The target was a DUF1850 domain-containing protein from Pseudomonadota.

Target sequence: MLLVPMVLLAAPVSAFSDSGSQGSVPQADTSQERTNSDAPLKNADAGSENRVLEVRDRSDRLLVSLPMPQGEGWCLEWNHSVEGFAVLDCYRNEHGRMVLESSHQPDFAAGLGHVPGRGRQVSDGHGGYWIKDIHEPVPGDRYLLRVGAPRVNHRLVVEDKTISLSDLAAGQRVSIGLRPVPAV

Starting minibinder: MDKEFAEGFLKKLEKMSTKSVESLLEEAEDNPNGMPGIISLIKGFPTFEQKAQFYKDLLKYELEKKKQ

Predicted starting complex, target first:
């Protein structure tokens, strides 16, 4: 449903969004699982902790808006300027809070993850490594990013979608964070 | 302060070219959260911004050494 504009500057119709479908919008069927009557216990807890992932520019203009239910996550990926290595920092909505969960880093940082309490380091076999189980809460559930040039290509990776922030806002400072779901 | 992080990171930076270390510093100055995975490993500071500054200070320190 939410087409949103959000997605890109091309927030066009590319409606992109979840429905790339369509010339004219059906607009209707957001209530896919009308199971509201079937799973009361879990829905109550999960609903209150659902969020929206938002990217906003310095003028508070909304550039990206994506549903981010509790337990779901995303990564910020970009090309390391020196080696072209794709770096990822991956976050999750943990009970309504933004938490850095894992990171994929080039080899030059590999020795930094051996200290207990600093996550779990796992080699990727290609000269990089993952730091997993980080569990670092992001204070305020958002942080600032100065968006890189096209060659850096800061991009959000969510499920099967990739949204280039560098295409939208290269050179600009944006905030990336979780917000409560707006009342419908 | 995180002496263990500093010692390990400086050892890695010492083996990198001056140009590579300069590029890391440019990324960190343009984008204090640009390496949040690495920066999150730093201990001994109450805020992410202070960790990021410590990270940048180590890069600057190494660059000064390489220029001498």
């Amino acid at each position: 449903m939410l087409l949103v504009p959000m997605v890109l500057l091309a927030a066009p119709v590319s409606a992109f969004s979840d429905s790339g479908s369509q010339g004219s919008v059906p607009q209707a069927d957001t209530s896919q699982e009308r199971t509201n009557s079937d799973a009361p216990l879990k829905n109550a807890d999960a609903g209150s902790e659902n969020r929206v992932l938002e990217v906003r520019d310095r003028s508070d203009r909304l550039l990206v808006s994506l549903p981010m239910p509790q337990g779901e996550g995303w990564c910020l990926e970009w090309n390391h300027s020196v080696e072209g290595f794709a770096v990822l920092d991956c976050y999750r909505n943990e009970h309504g809070r933004m938490v850095l969960e894992s990171s994929h880093q080039p080899d030059f940082a590999a020795g930094l993850g051996h200290v207990p309490g600093r996550g779990r380091q796992v080699s990727d076999g290609h000269g990089g490594y993952w730091i997993k189980d980080i569990h670092e809460p992001v204070p305020g559930d958002r942080y600032l990013l100065r968006v890189g040039a096209p060659r850096v290509n800061h991009r959000l990776v969510v499920e099967d979608k990739t949204i280039s922030l560098s295409d939208l806002a290269a050179g600009q400072r944006v905030s990336i964070g979780l917000r409560p779901v707006p009342a419908v | 302060m995180d002496k263990e992080f500093a010692e390990g990171f400086l050892k890695k930076l010492e083996k990198m070219s001056t140009k590579s270390v300069e590029s890391l510093l440019e990324e960190a100055e343009d984008n204090p959260n640009g390496m949040p995975g690495i920066i999150s490993l730093i201990k001994g500071f109450p805020t992410f911004e202070q960790k990021a500054q410590f990270y940048k200070d180590l890069l600057k320190y190494e660059l000064e050494k390489k220029k001498q």

Nothing was measured at the bench: all structures and effects on binding are a model's predictions.

## Round 1: S20A, D30E, G37F

In the starting binder, Ser20 grazed target Val82, Asp30 rested against target Arg146, and Gly37, in helix 3, hydrogen-bonded through its backbone to target Asp89.

The triple mutant was a poorer predicted binder, so the starting design remained the template for further mutations. The variant could not be placed reliably on the target. A phenyl ring may not have fitted where glycine let the backbone approach closely, although the other mutations could have contributed.

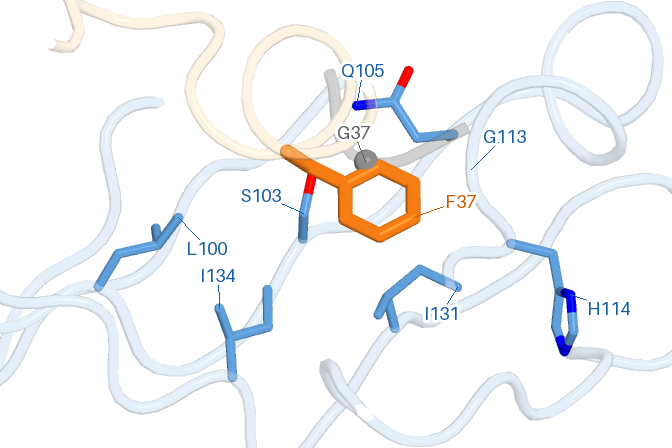
G37F near target Leu100, Gln105 and Ile131, with the old residue in gray, the new side chain in orange and target residues in blue. Each close-up shows one of several predicted models, with close polar atoms joined by dashes; the text goes by what most predictions agree on, which may be fewer bonds.

## Round 2: I38L, K43E

Binder Ile38, in helix 3, sat against target Gln105, Phe108 and Ala109, while Lys43, in the following loop, lay along target Arg118.

Predicted binding was essentially unchanged, and the template was kept. Glu43 formed a salt bridge with Arg118, whereas Leu38 only brushed its neighbors. A better charge match may have offset looser packing, or neither may have mattered much.

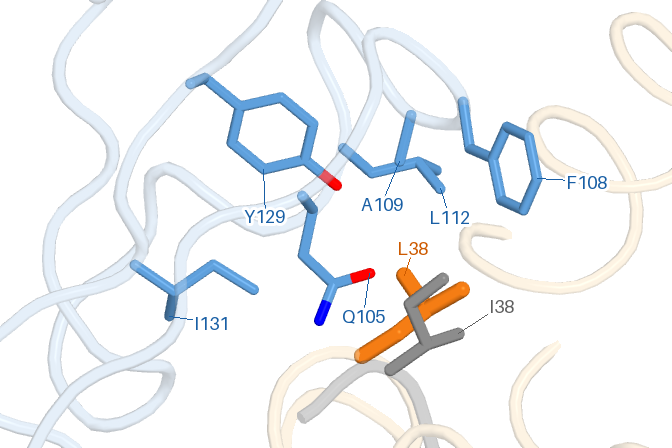
I38L among target Gln105, Phe108, Ala109 and Ile131.

## Round 3: E27L, P36S

Binder Glu27, in helix 2, lightly touched target His80 and Ser81. Pro36, in helix 3, was just within reach of target Trp78 and Asp89.

This variant was neither a better nor a poorer predicted binder, and it was set aside. Leu27 settled against His80, and Ser36 grazed Asp89. The binder shifted, gaining contacts through helix 1 but losing some with target Phe108 and Leu145, which suggests an even trade.

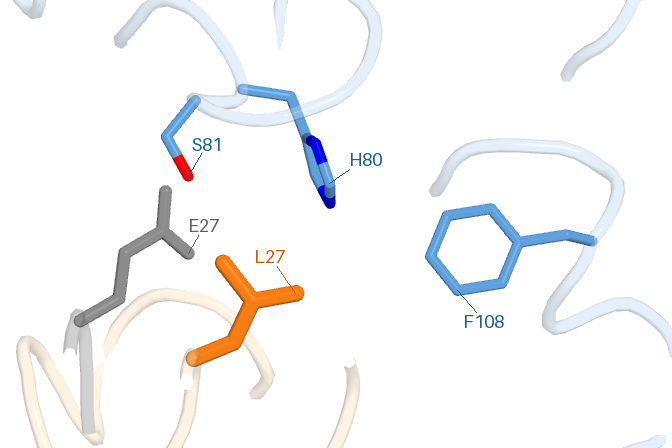
E27L beside target His80, Ser81 and Phe108.

## Round 4: G37W, K43E

Tryptophan replaced binder Gly37, whose backbone bonded to target Asp89, and glutamate again replaced the lysine beside target Arg118.

The result was a poorer predicted binder with no dependable placement. Since K43E had been tolerated in round 2, suspicion fell on tryptophan, which probably needed more room than this close approach allowed.

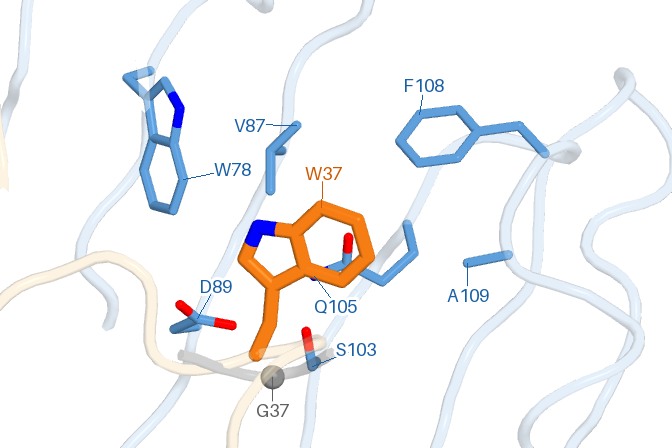
G37W laid onto the template's pose, with target Trp78, Asp89, Gln105 and Phe108.

## Round 5: D2S, G34K, L41I

Near the binder's N terminus, Asp2 formed a salt bridge with target Arg118. In helix 3, Gly34 skimmed target Trp78, while Leu41 nestled among target Leu112, Arg118 and Ile131, its backbone hydrogen-bonded to the arginine.

Together these mutations made a poorer predicted binder, whose position was uncertain. Losing the charge pair and crowding Trp78 were both plausible causes. So was isoleucine's shape, since it branches closer to the backbone than leucine does.

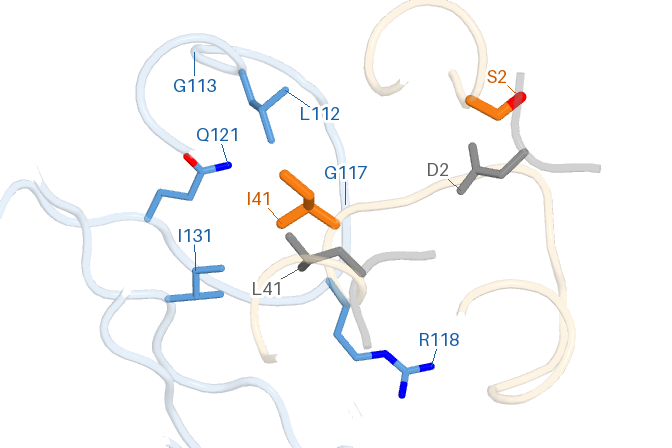
L41I and D2S with target Leu112, Arg118 and Ile131.

## Round 6: N33G, I38W

Both mutations fell in binder helix 3, where Asn33 leaned on target Tyr143 and Ile38 met target Gln105, Phe108 and Ala109.

The variant was a poorer predicted binder, and no convincing complex emerged. Tryptophan may have been too large for the space around Ile38, while glycine removed a contacting side chain and could have loosened the helix.

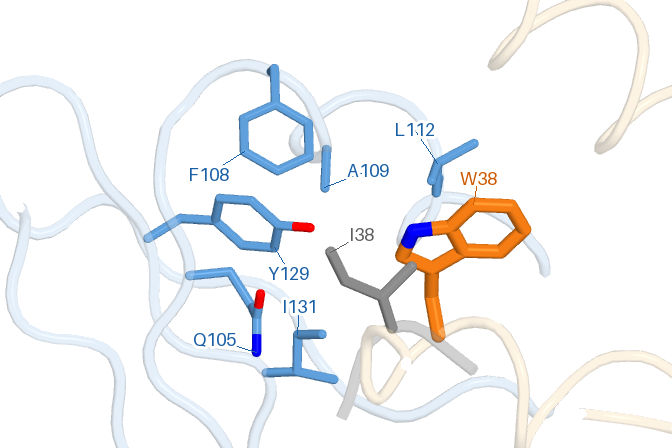
I38W superimposed on the template's pose, near target Gln105, Phe108 and Ala109.

## Round 7: F5L, K43Y, K51R

Binder Phe5, in helix 1, made glancing contact with target Leu112 and Arg118. Lys43 lay against that same arginine, and Lys51, in helix 4, formed a salt bridge with target Glu136.

A poorer predicted binder resulted, without a trustworthy pose to explain why. Arginine preserved the charge at position 51, but its broader tip has a different hydrogen-bonding geometry, so even that mutation could not be assumed harmless.

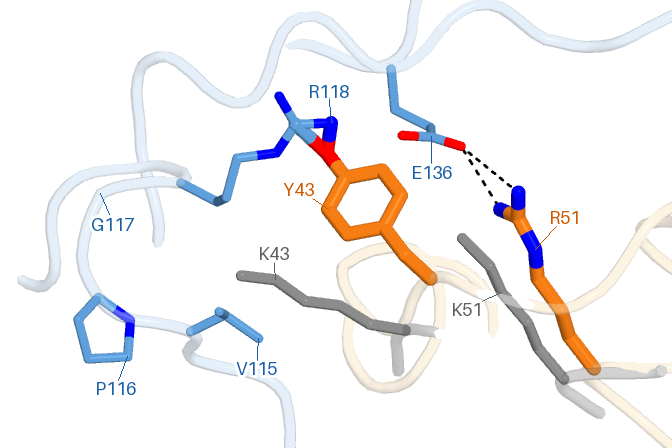
K43Y and K51R with target Val115, Arg118 and Glu136.

## Round 8: F5D, G34L, M35A

All three binder residues had only faint contacts: Phe5 with target Leu112 and Arg118, Gly34 with target Trp78, and its helix 3 neighbor Met35 with target Asp89.

Replacing them gave a poorer predicted binder that found no clear seat on the target. Aspartate may have been ill suited to the nonpolar Leu112, and leucine may have filled space that Gly34 had left for Trp78. A light contact does not necessarily mean a position is free to vary.

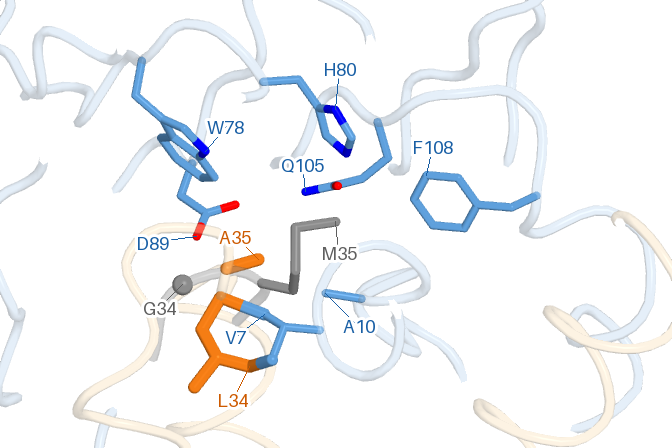
M35A and G34L near target Trp78, His80 and Asp89.

## Round 9: D2S, F9Y, L24H

Binder Asp2 paired with target Arg118. Phe9, in helix 1, lay against target Phe108 and Leu112, and Leu24 reached Phe108 from helix 2.

This combination was a poorer predicted binder, and its pose remained unresolved. It brought polar groups to a hydrophobic contact and removed a salt bridge, either of which could have been costly.

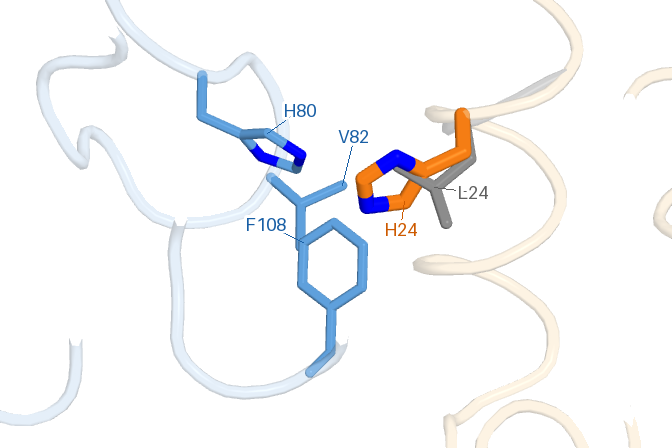
L24H laid onto the template's pose, beside target His80, Val82 and Phe108.

## Round 10: E27D, I38F, K51E

Binder Glu27 grazed target His80 and Ser81, Ile38 fitted against target Gln105, Phe108 and Ala109, and Lys51 paired with target Glu136.

The mutant came out a poorer predicted binder, with no reliable docking position. Glu51 would be expected to repel Glu136, and phenylalanine at position 38 may have caused the same crowding suspected for tryptophan.

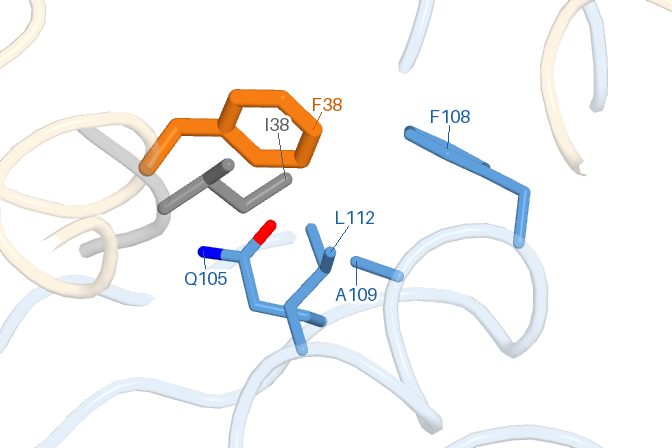
I38F overlaid on the template's pose, with target Gln105, Phe108, Ala109 and Leu112.

## Round 11: I42Y, K51R

Binder Ile42, in the loop after helix 3, just reached target Arg118. Its mutation was combined with arginine in place of Lys51, the partner of target Glu136.

The pair yielded a poorer predicted binder whose contacts could not be assigned. Both variants containing K51R had now lost ground, but it was never tested alone, and the bulky tyrosine could equally have been responsible here.

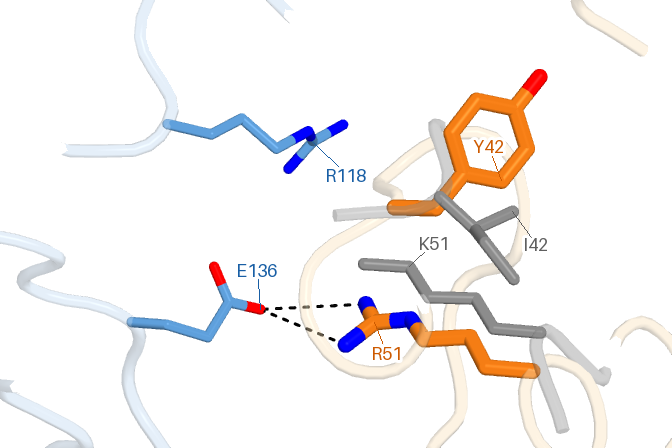
K51R and I42Y with target Arg118 and Glu136.

## Round 12: E4F, F5R, F9Q

These mutations all lay in binder helix 1. Glu4 brushed target Val115 and Arg118, Phe5 brushed target Leu112 and Arg118, and Phe9 sat against target Phe108 and Leu112.

The rewritten helix made for a poorer predicted binder, lacking a credible pose. Polar replacements for the phenylalanines probably matched the hydrophobic patch badly, and the more positive helix may have suited Arg118 less well.

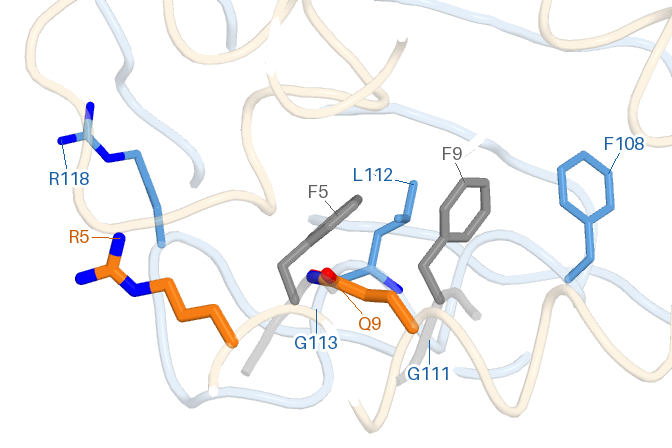
F9Q and F5R near target Phe108, Leu112 and Arg118.

## Round 13: S20Q, M35Y, Q50E

The template was still the starting design. Its Ser20, in helix 2, grazed target Val82, Met35 grazed target Asp89, and Gln50, in helix 4, had no consistent target contact.

This variant was a better predicted binder and became the template. Gln20 reached target Phe108, and Tyr35 lay against target Trp78 while hydrogen-bonding to target His154. Glu50 still had no steady partner. The binder also shifted, picking up contacts with target Tyr91, Leu144 and Arg146 while its Lys12 and Ile38 left Phe108.

Tyrosine offers both a ring for packing and a hydroxyl for hydrogen bonding, making it an appealing explanation, but the gain belonged to the three mutations together.

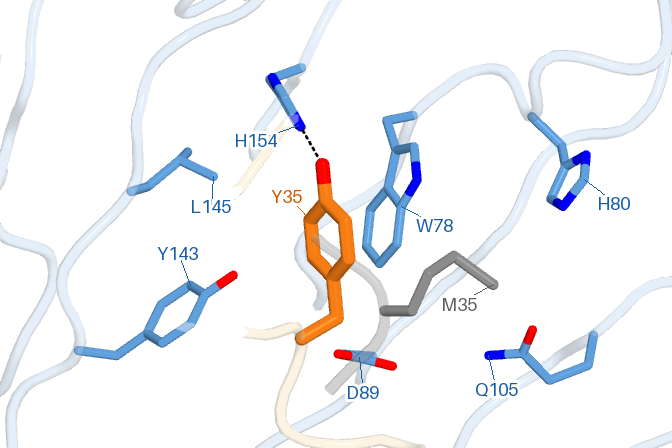
M35Y among target Trp78, Asp89 and His154.

## Round 14: M1S, A28V, D30N

In the new template, neither the terminal Met1 nor Ala28 in helix 2 contacted the target consistently. Binder Asp30 now hydrogen-bonded through its backbone to target Arg146.

The mutations produced a poorer predicted binder and were dropped. Asn30 packed against Arg146 and bonded to it, Ser1 grazed target Val115, and Val28 found no partner. As the binder moved, helix 1 gained some packing, but the salt bridge from binder Asp2 to target Arg118 was among the losses, which may have outweighed the gains.

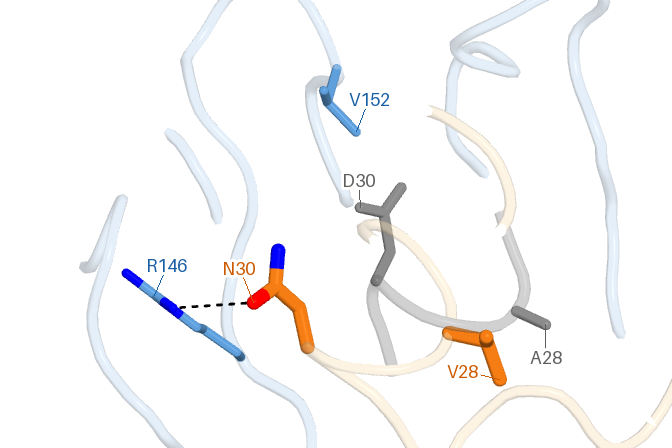
D30N and A28V with target Arg146 and Val152.

## Round 15: D30N, P36R

Binder Asp30, with its backbone bond to target Arg146, again became asparagine. Arginine replaced Pro36, which rested on target Tyr91 and Tyr143 from helix 3.

The outcome was a far better predicted binder, and both mutations entered the template. Arg36 stretched along target Val138 and Tyr143, and its backbone hydrogen-bonded to target Asp89. Asn30 only skimmed target Arg146 and Arg173. In the shifted pose, binder Phe5 met target Leu112 and binder Lys12 regained target Phe108, which binder Gln20 and Leu24 left.

Proline lacks a backbone NH, so replacing it plausibly supplied a donor for Asp89, along with a long side chain for packing. This, and the presence of D30N in round 14, pointed toward P36R, although it was not tested alone.

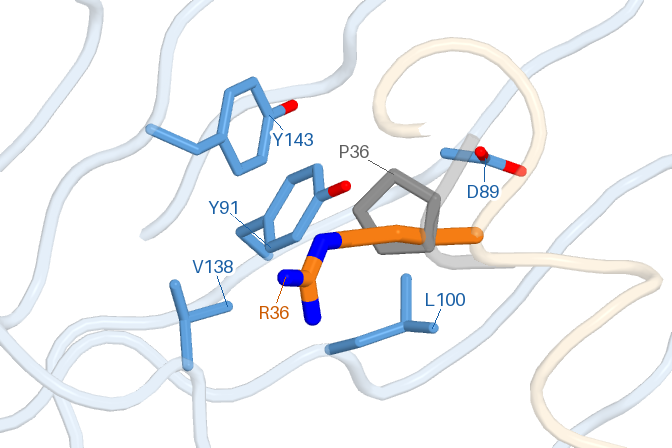
P36R with target Asp89, Tyr91, Val138 and Tyr143.

## Round 16: G8N, N31S, N33G

Binder Gly8, in helix 1, lightly touched target Leu112. The loop residue Asn31 lay against target Leu145 and Arg146, bonding to the latter's backbone. Asn33 similarly rested on target Tyr143 and bonded to the backbone of target Leu144.

This was a far poorer predicted binder, and the template stayed. Yet Asn8 packed against Leu112, Ser31 kept Leu145 and the hydrogen bond, and Gly33 bonded to Leu144 backbone to backbone. Lost packing on Arg146 and Tyr143, or glycine's flexibility, may have mattered, but the contacts did not fully explain so large a drop.

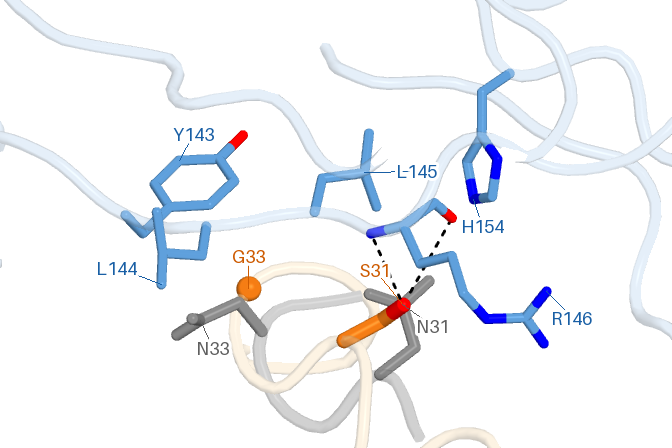
N33G and N31S along target Tyr143, Leu144, Leu145 and Arg146.

## Round 17: E4K, L24S, G37A

Binder Glu4 now lay against target Val115 and formed a salt bridge with target Arg118. Leu24 contacted target Val82, and Gly37 retained its backbone bond to target Asp89.

A far poorer predicted binder emerged and was discarded. Lys4 and Ser24 lost steady contact, Ala37 merely brushed Asp89 and its surroundings, and the shifted binder lost the backbone bond from its Leu41 to Arg118. Charge reversal, reduced hydrophobic contact and crowding by even a methyl group could each have contributed.

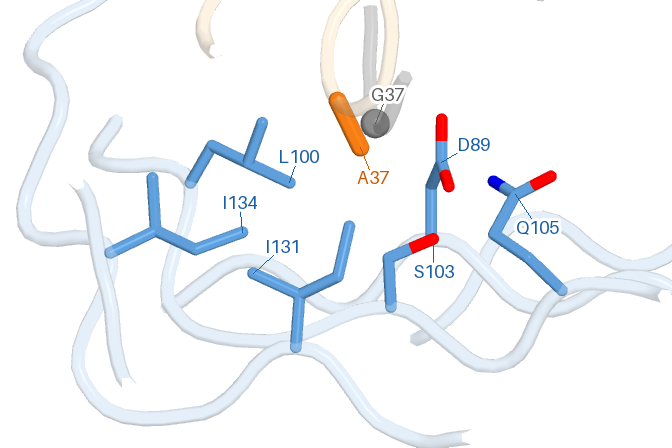
G37A among target Asp89, Leu100, Ser103, Gln105 and Ile134.

## Round 18: Q20H, L41E

Binder Gln20 rested on target Val82, while Leu41 sat among target Leu112, Arg118 and Ile131.

The variant proved a poorer predicted binder and was not adopted. His20 kept the Val82 contact. Glu41 retained Ile131 and the backbone bond to Arg118, and added a bond to the backbone of target Gly119, but no longer packed against Leu112 or Arg118. The new bond probably did not repay the cost of putting a charge in a largely nonpolar site.

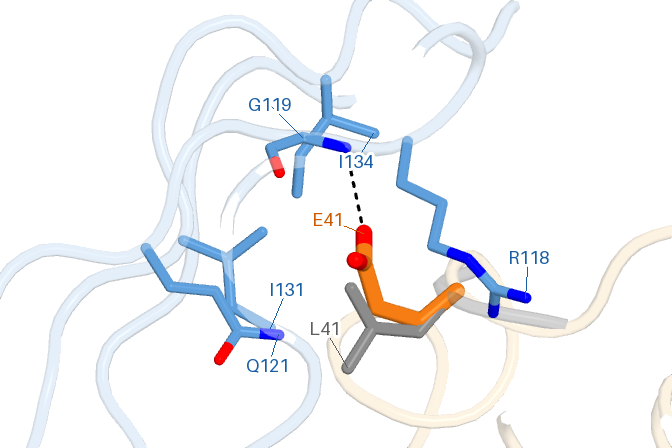
L41E with the template laid onto the new pose, near target Arg118, Gly119 and Ile131.

## The design and its lessons

The best design came from round 15. It carried S20Q, D30N, M35Y, P36R and Q50E, and was a far better predicted binder than the start, with a confidently modelled interface.

Final sequence: MDKEFAEGFLKKLEKMSTKQVESLLEEAENNPNGYRGIISLIKGFPTFEEKAQFYKDLLKYELEKKKQ

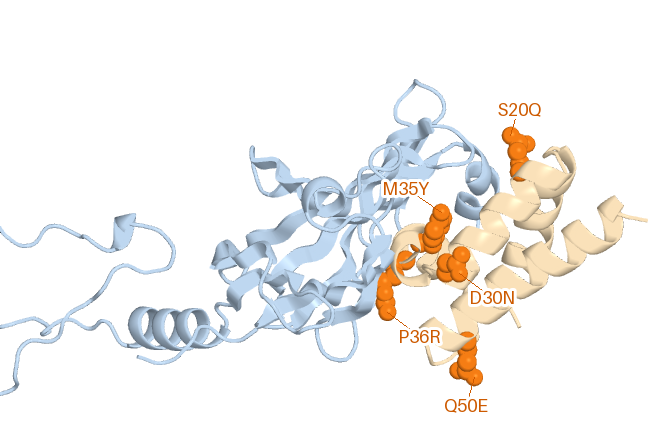
The whole final complex, with the target in pale blue, the binder in pale orange and side chains that differ from the start as orange spheres.

Because mutations always came in groups, preferences at single positions remain inferences. The predictions favored a closely seated helix 3, with glycine at binder positions 34 and 37 and backbone hydrogen bonds to target Trp78 and Asp89. Between those glycines, they favored tyrosine at 35 against Trp78, and arginine over proline at 36 against target Val138 and Tyr143. Medium-sized aliphatic side chains suited position 38, by target Phe108, and position 41, where leucine met target Leu112 and Ile131.

Around that center, the predictions favored binder Asn31 and Asn33 along the target strand from Tyr143 to Arg146, phenylalanines at 5 and 9 on target Leu112 and Phe108, and leucine at 24 on target Val82. Acidic side chains at binder positions 2 and 4 complemented target Arg118, as lysine at 51 did target Glu136. The designs they disfavored were those that enlarged the glycines at 34 or 37, put an aromatic ring at 38, shortened the asparagines at 31 and 33, made the hydrophobic contacts polar, or broke those charge pairs.